Q: How does a binder hold on to a site where exposed hydrophobic side chains sit beside polar loops and positive charges? The target is NrdI, the class Ib ribonucleoside-diphosphate reductase assembly flavoprotein from Bacillaceae, and the binder is an 88-residue minibinder.

Target: MIIVYDSLTGNVKRFIDKVKNKNESLRVENIATIPIVDDDYILVTYTIGMGKVPDSTQKFLNKNSNKLKAVIVSGNIIWGDNFGKAGDTISKQYNIPLIMKIELSGTQQNVDQFIQEVAKFDNNSKMDSTQQ

Starting binder: QKISESFESLDELQKKMQDLVKNGTIEEMKEFVKQYKGNKDLVMIKFDAMLQLFFMAGDYEKFEEMSEPSDKFDEEMEKKEKEKKLKQ

Co-folded model of the target and the binder:
Amino acid sequence: MIIVYDSLTGNVKRFIDKVKNKNESLRVENIATIPIVDDDYILVTYTIGMGKVPDSTQKFLNKNSNKLKAVIVSGNIIWGDNFGKAGDTISKQYNIPLIMKIELSGTQQNVDQFIQEVAKFDNNSKMDSTQQ
Amino acid sequence: QKISESFESLDELQKKMQDLVKNGTIEEMKEFVKQYKGNKDLVMIKFDAMLQLFFMAGDYEKFEEMSEPSDKFDEEMEKKEKEKKLKQ
């Protein structure tokens, strides 16, 4: 299982750093440094502007859609009803769960929940997915 | 939810930020973003939104200039909160 992240304004990167500080064994990759994944992955990305999926995130997904297991999205409350909407778009587009919406760099409670969710997907990725 | 009492201010904030991106200087933008009324979440909300606006407008020079101040402000506030808790 790989944690793959995309960060523009620093907030996703700060969330990822908090996660790594609590679970140093996680394999974490920036989309800028890993164009093709060789294992199942969970995506952590952000929402840009009025609810859009970042172009960098979309380009990565176009090349790696078969290994995507789940998405977490960061948002900014200033965008109102479009808060975290990129996560909803990705979830619908690839038929995978949106696990969490976090605000900016997230809270310690968000970090704890994320680590628990990742553990569930590591177990589930070894199981047959015939139950859709 | 942390700033629910500021719903009207969010609309004004968005309009002010868009004006500053189009018409302001970097120093005016740095000063505006660093202002807060005892709620540091408003500062980080402003930094994130302003960085996004510069990026979407293609003004990568201003985007890069504001990125380091954003990181430094977050680090500074975490340090101050840690020091405040140690004094209690």

A: It has to cover the greasy surface while finding partners for the polar groups it buries. Here binder helix 2 lies against target I78, helix 4 crosses the loops bearing target T9 and I48, and helix 5 reaches target R14. Every structure and outcome here is a computed prediction, with no assay behind it.

Q: Call the best design so far the parent sequence. Its Q14, in helix 2, rests against target I78. Is this binder improved by Q14→G?

A: It appears not; predicted binding worsens. Glycine makes no lasting target contact, and binder I3 loses target I77. Removing the side chain probably costs a useful contact, and glycine may also loosen the helix.

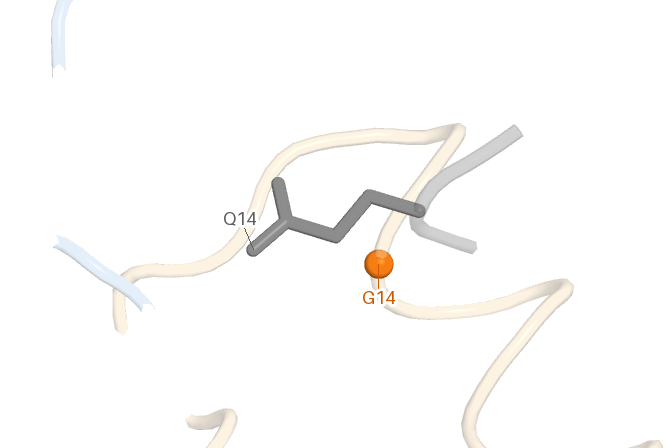
Q14→G, with the old binder laid onto the new pose, the old side chain gray and the new residue orange; target residues, blue in close-ups, are too distant to appear here. These views use one predicted model apiece and draw its polar contacts as dashes; the text counts only contacts that most of the models share.

Q: Binder A49, in helix 4, also touches target I78. What would you expect A49→G to do to binding, if anything?

A: Probably nothing, so the parent sequence stays. Glycine only grazes target N76 and W79. Binder I3 loses target I77, but binder L10, M17 and Q52 gain contacts with target I77, I78 and W79 respectively, which may compensate.

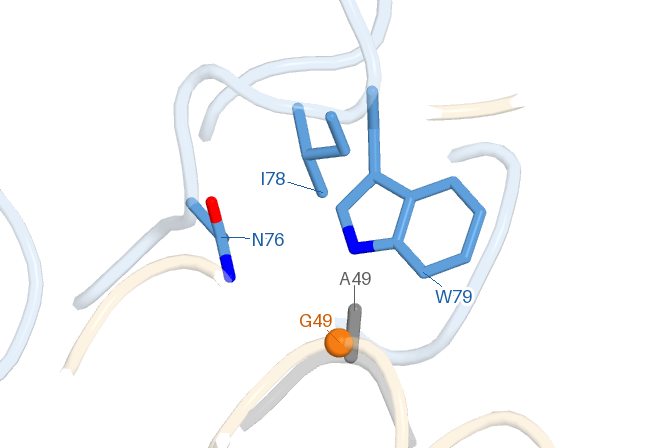
A49→G, with target N76, I78 and W79.

Q: Binder F55, in helix 4, lies against target L8 and I48. Quick check on F55→L: gain, loss, or wash?

A: A large predicted loss. The binder can no longer be placed reliably, so there are no new contacts to read. Leucine is still hydrophobic, which suggests that this patch needs the ring's reach or flat face.

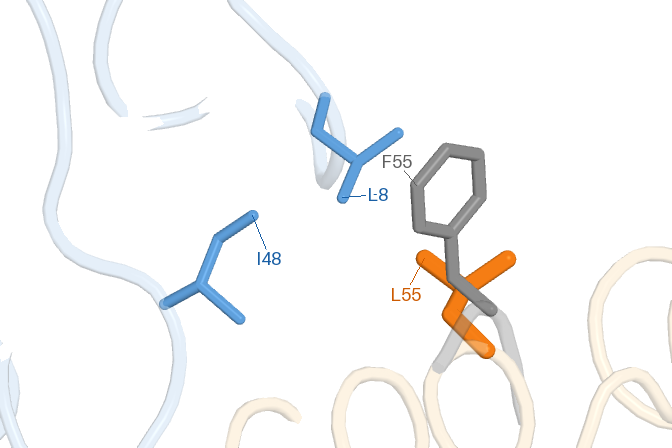
F55→L, with target L8 and I48.

Q: Binder D48, in helix 4, hydrogen-bonds to target T9, N11 and N76 and leans on T9 and L104. Rate D48→T: helps, hurts, or neutral?

A: It hurts badly in the prediction, and the binding geometry becomes uncertain. Threonine is shorter and uncharged, and its hydroxyl probably cannot replace a carboxylate in that polar cluster.

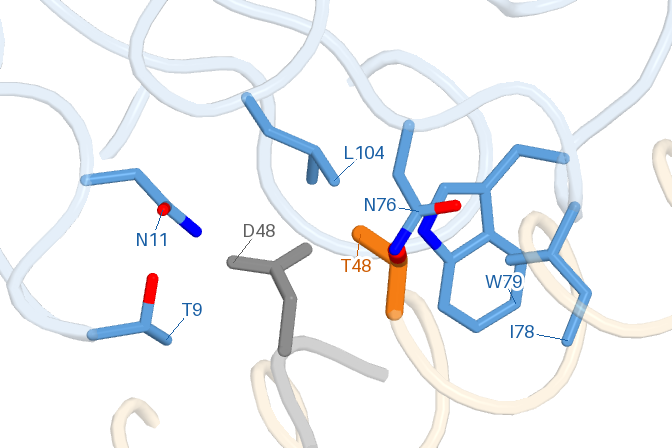
D48→T laid onto the earlier design's pose, with target T9, N11, N76, I78, W79 and L104.

Q: Back to binder F55, against target L8 and I48. Would F55→I strengthen the grip?

A: No, the modelled grip is far weaker, with no trustworthy placement. Like leucine, isoleucine is smaller and lacks a ring, so hydrophobicity alone seems insufficient to span these target residues.

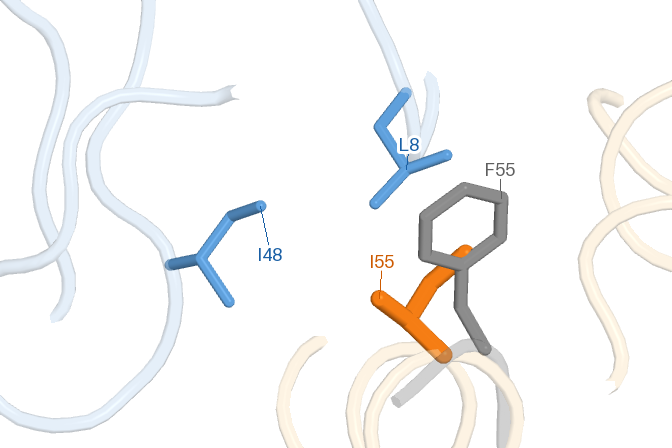
F55→I, with target L8 and I48.

Q: Binder L10, in helix 2, presses on target I78. Is the design improved by L10→A?

A: It appears so; predicted binding improves, and this becomes the parent sequence. Alanine only brushes I78, and binder I45 loses its contact with that residue. The contacts don't explain the gain, though a smaller side chain might let helix 2 settle more comfortably.

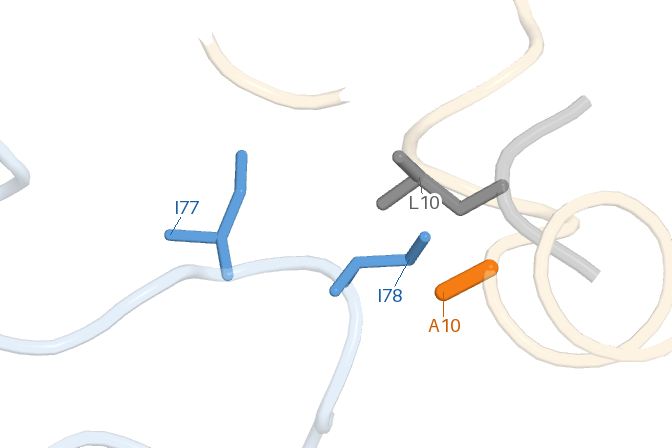
L10→A, with target I77 and I78.

Q: With A10 in place, what would you expect from D48→N, at the binder aspartate that bonds to target T9, N11 and N76?

A: Probably much weaker binding; the prediction settles on no dependable arrangement. Asparagine has nearly the same shape but loses the charge and swaps an acceptor oxygen for a donor group. Together with threonine, it points to a need for the carboxylate itself.

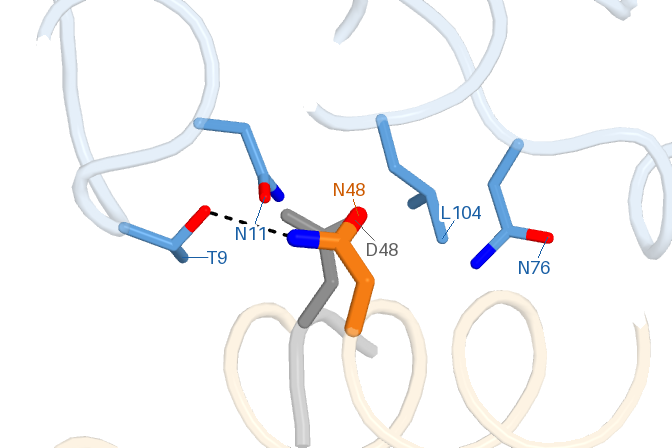
D48→N, with target T9, N11, N76 and L104.

Q: Binder L13, in helix 2, sits against target I78. Is L13→Q a gain, a loss, or a wash?

A: A predicted loss. Glutamine keeps no stable contact, although binder M17 and I45 now meet target I78. A polar amide is probably a poorer neighbor than leucine for that hydrocarbon side chain.

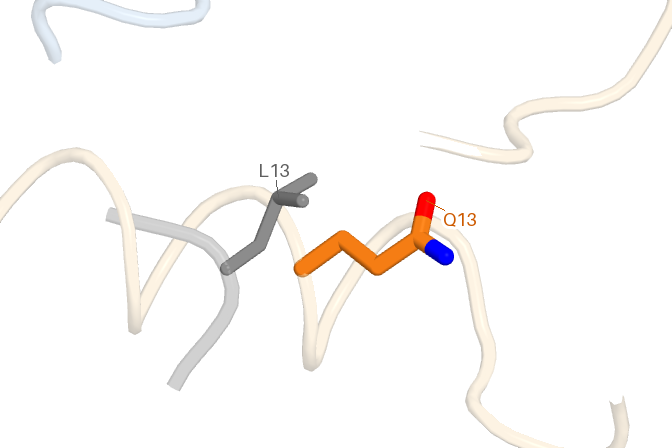
L13→Q, with the old binder laid onto the new pose and no target residue near enough to draw.

Q: In the current parent sequence, binder Q14 hydrogen-bonds to the backbone of target I78 and nestles against I78 and W79. Does Q14→K help, hurt, or make no difference?

A: It hurts predicted binding. Lysine still touches both residues, but the backbone bond is gone. Its long chain apparently replaces glutamine's packing without reproducing the amide's bonding geometry.

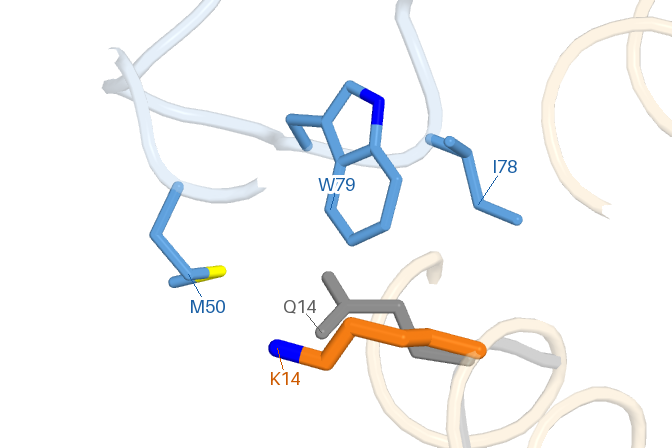
Q14→K, with target M50, I78 and W79.

Q: Would Q14→N, keeping an amide at that position beside target I78 and W79, strengthen the grip?

A: No, the computed grip weakens greatly. Asparagine touches both but misses the backbone bond, and binder L53 loses target W79. Being one carbon shorter probably leaves the amide out of reach.

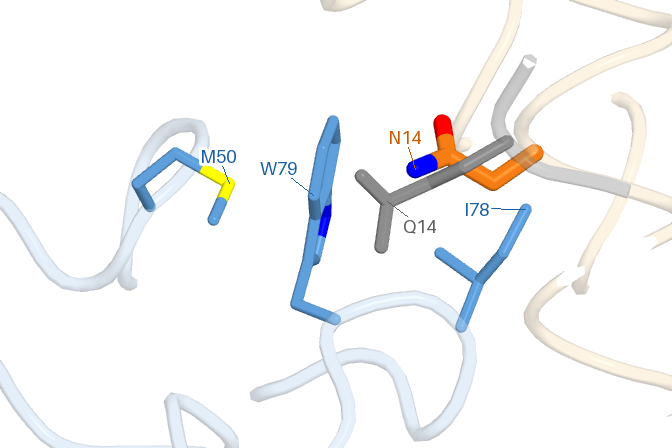
Q14→N, with target M50, I78 and W79.

Q: Binder M17, in helix 2, only skims target I78. Is the binder improved by M17→F?

A: It appears not; predicted binding worsens sharply. The ring lies on target I78 and W79, and binder V21 gains target M50 and W79. But binder Q14 shifts to target G80, giving up its backbone bond and its packing on I78 and W79. The ring seems to displace a more valuable interaction than it supplies.

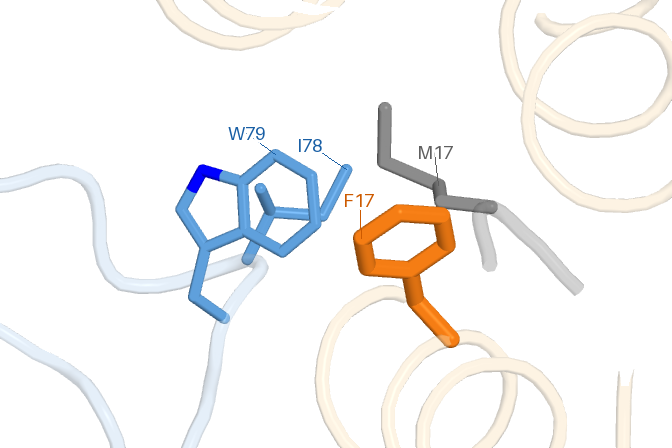
M17→F, with the old binder laid onto the new pose, beside target I78 and W79.

Q: Binder D74, in helix 5, lies against target R14 and forms a salt bridge with it. What would you expect D74→Y to do?

A: Probably strengthen binding, and the mutation joins A10 in the parent sequence. Tyrosine rests on target R14 and S105 and hydrogen-bonds to K18 and S105. A broad ring against arginine, with a hydroxyl reaching further partners, plausibly outweighs the lost salt bridge.

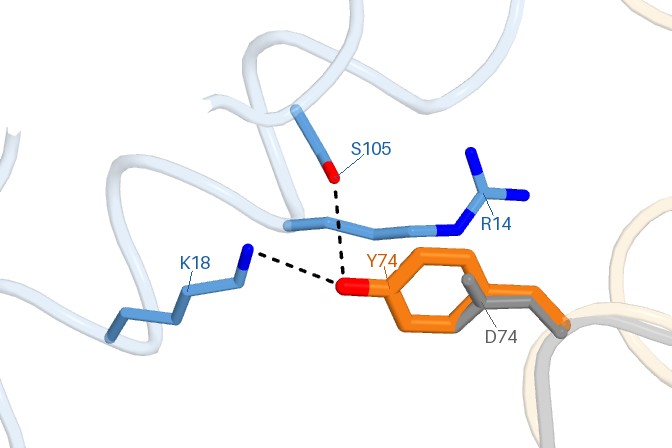
D74→Y, with target R14, K18 and S105.

Q: Binder S9 is in a loop, with no lasting target contact. S9→E: gain, loss, or wash?

A: A large loss, as modelled. Glutamate doesn't engage the target either. Binder K46 gains target I78, but binder L13 loses it, and Q14 loses both its backbone bond and its contact with target W79. The effect looks indirect, perhaps through the loop repositioning helix 2.

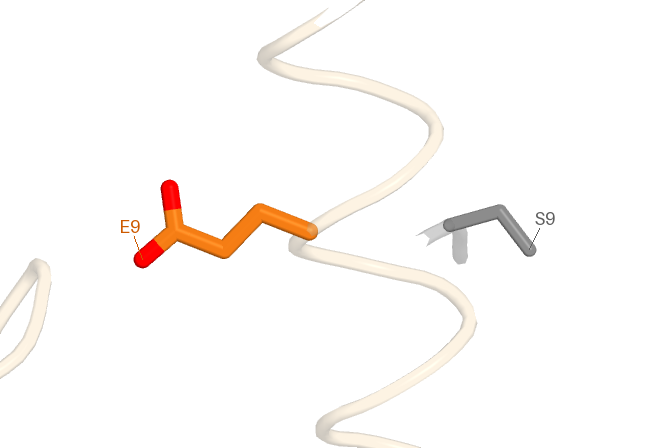
S9→E, with the old binder laid onto the new pose and no target residue close enough to show.

Q: Now rate Q14→G in the parent sequence carrying A10 and Y74, where the glutamine bonds to target I78's backbone and touches I78 and W79.

A: It hurts predicted binding severely. Glycine hardly reaches I78, though binder I45 regains contact there. The penalty is larger than in the starting design, possibly because there is now a backbone bond to lose.

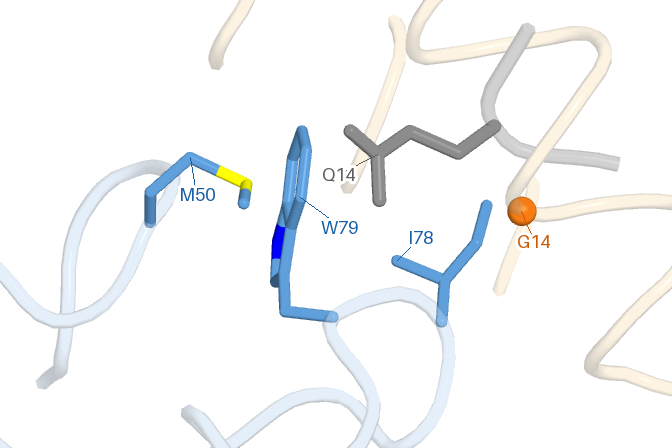
Q14→G, with target M50, I78 and W79.

Q: Binder L86, late in helix 5, has no regular contact with the target. Would L86→A tighten the grip?

A: No, predicted binding stays roughly where it is, and the mutation isn't kept. Alanine also stays off the interface, which probably explains it. A salt bridge appears between binder K2 and target E103 without evident benefit.

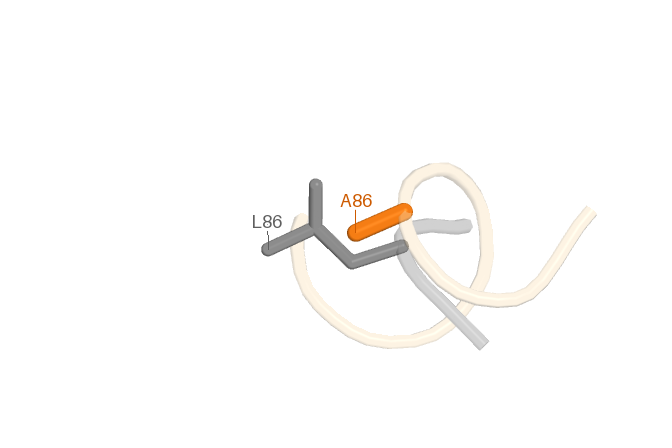
L86→A, with no target residue near enough to draw.

Q: Binder Q52, in helix 4, hydrogen-bonds to the backbone of target T47 and G49, and both bonds to and rests on W79. Is the design improved by Q52→S?

A: It appears not; computed binding is far worse. Serine makes only glancing contact with target T9 and G49. It is probably too short to link the loop backbone to the tryptophan.

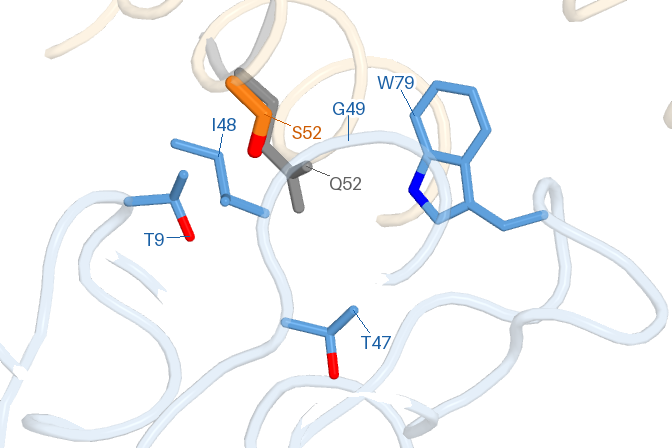
Q52→S, with target T9, T47, I48, G49 and W79.

Q: Binder L51, in helix 4, leans on target T9. What would you expect of L51→V?

A: Probably much weaker binding, and the binder's position becomes unclear. Valine may fall short of T9, and its branching next to the backbone suits a helix less well.

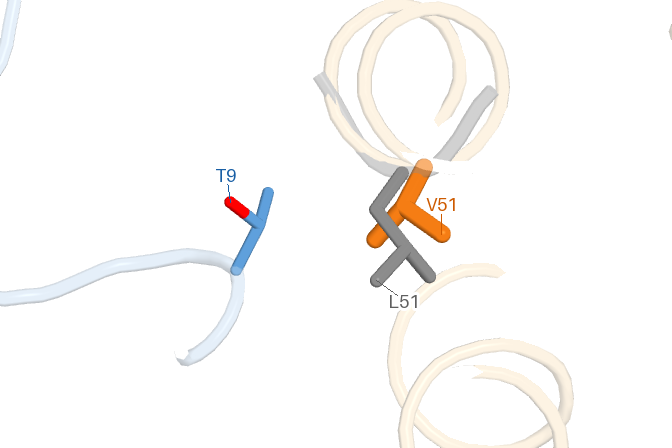
L51→V, with target T9.

Q: Which design comes out best overall?

A: The one carrying L10→A and D74→Y. It is predicted to bind far better than the start, with a confidently modelled interface.

Final binder: QKISESFESADELQKKMQDLVKNGTIEEMKEFVKQYKGNKDLVMIKFDAMLQLFFMAGDYEKFEEMSEPSDKFYEEMEKKEKEKKLKQ

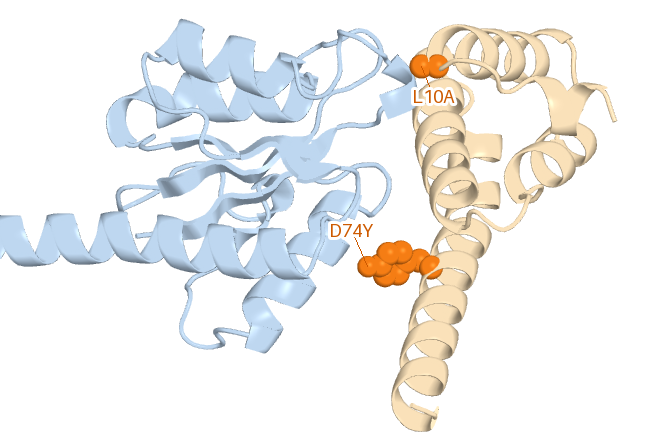
The whole final complex, with the target pale blue, the binder pale orange, and the side chains changed by L10→A and D74→Y as orange spheres.

Q: So what does this target want from a binder?

A: The predictions favor a core on binder helix 4: a carboxylate at 48 for target T9, N11 and N76, leucine at 51 against T9, glutamine at 52 for the T47 and G49 backbone and W79, and an aromatic ring at 55 across L8 and I48.

Around target I78, they favor a small alanine at binder position 10, a hydrophobic leucine at 13, and glutamine at 14, long enough to bond to the backbone. On helix 5, they prefer tyrosine at 74 for target R14, K18 and S105, while binder D71 keeps a salt bridge to R14.

They disfavor shortening the core side chains, neutralizing binder D48, adding a bulky ring at 17, or putting glutamate at loop position 9. Even conservative swaps are predicted to be costly where a side chain's reach or charge matches its partners.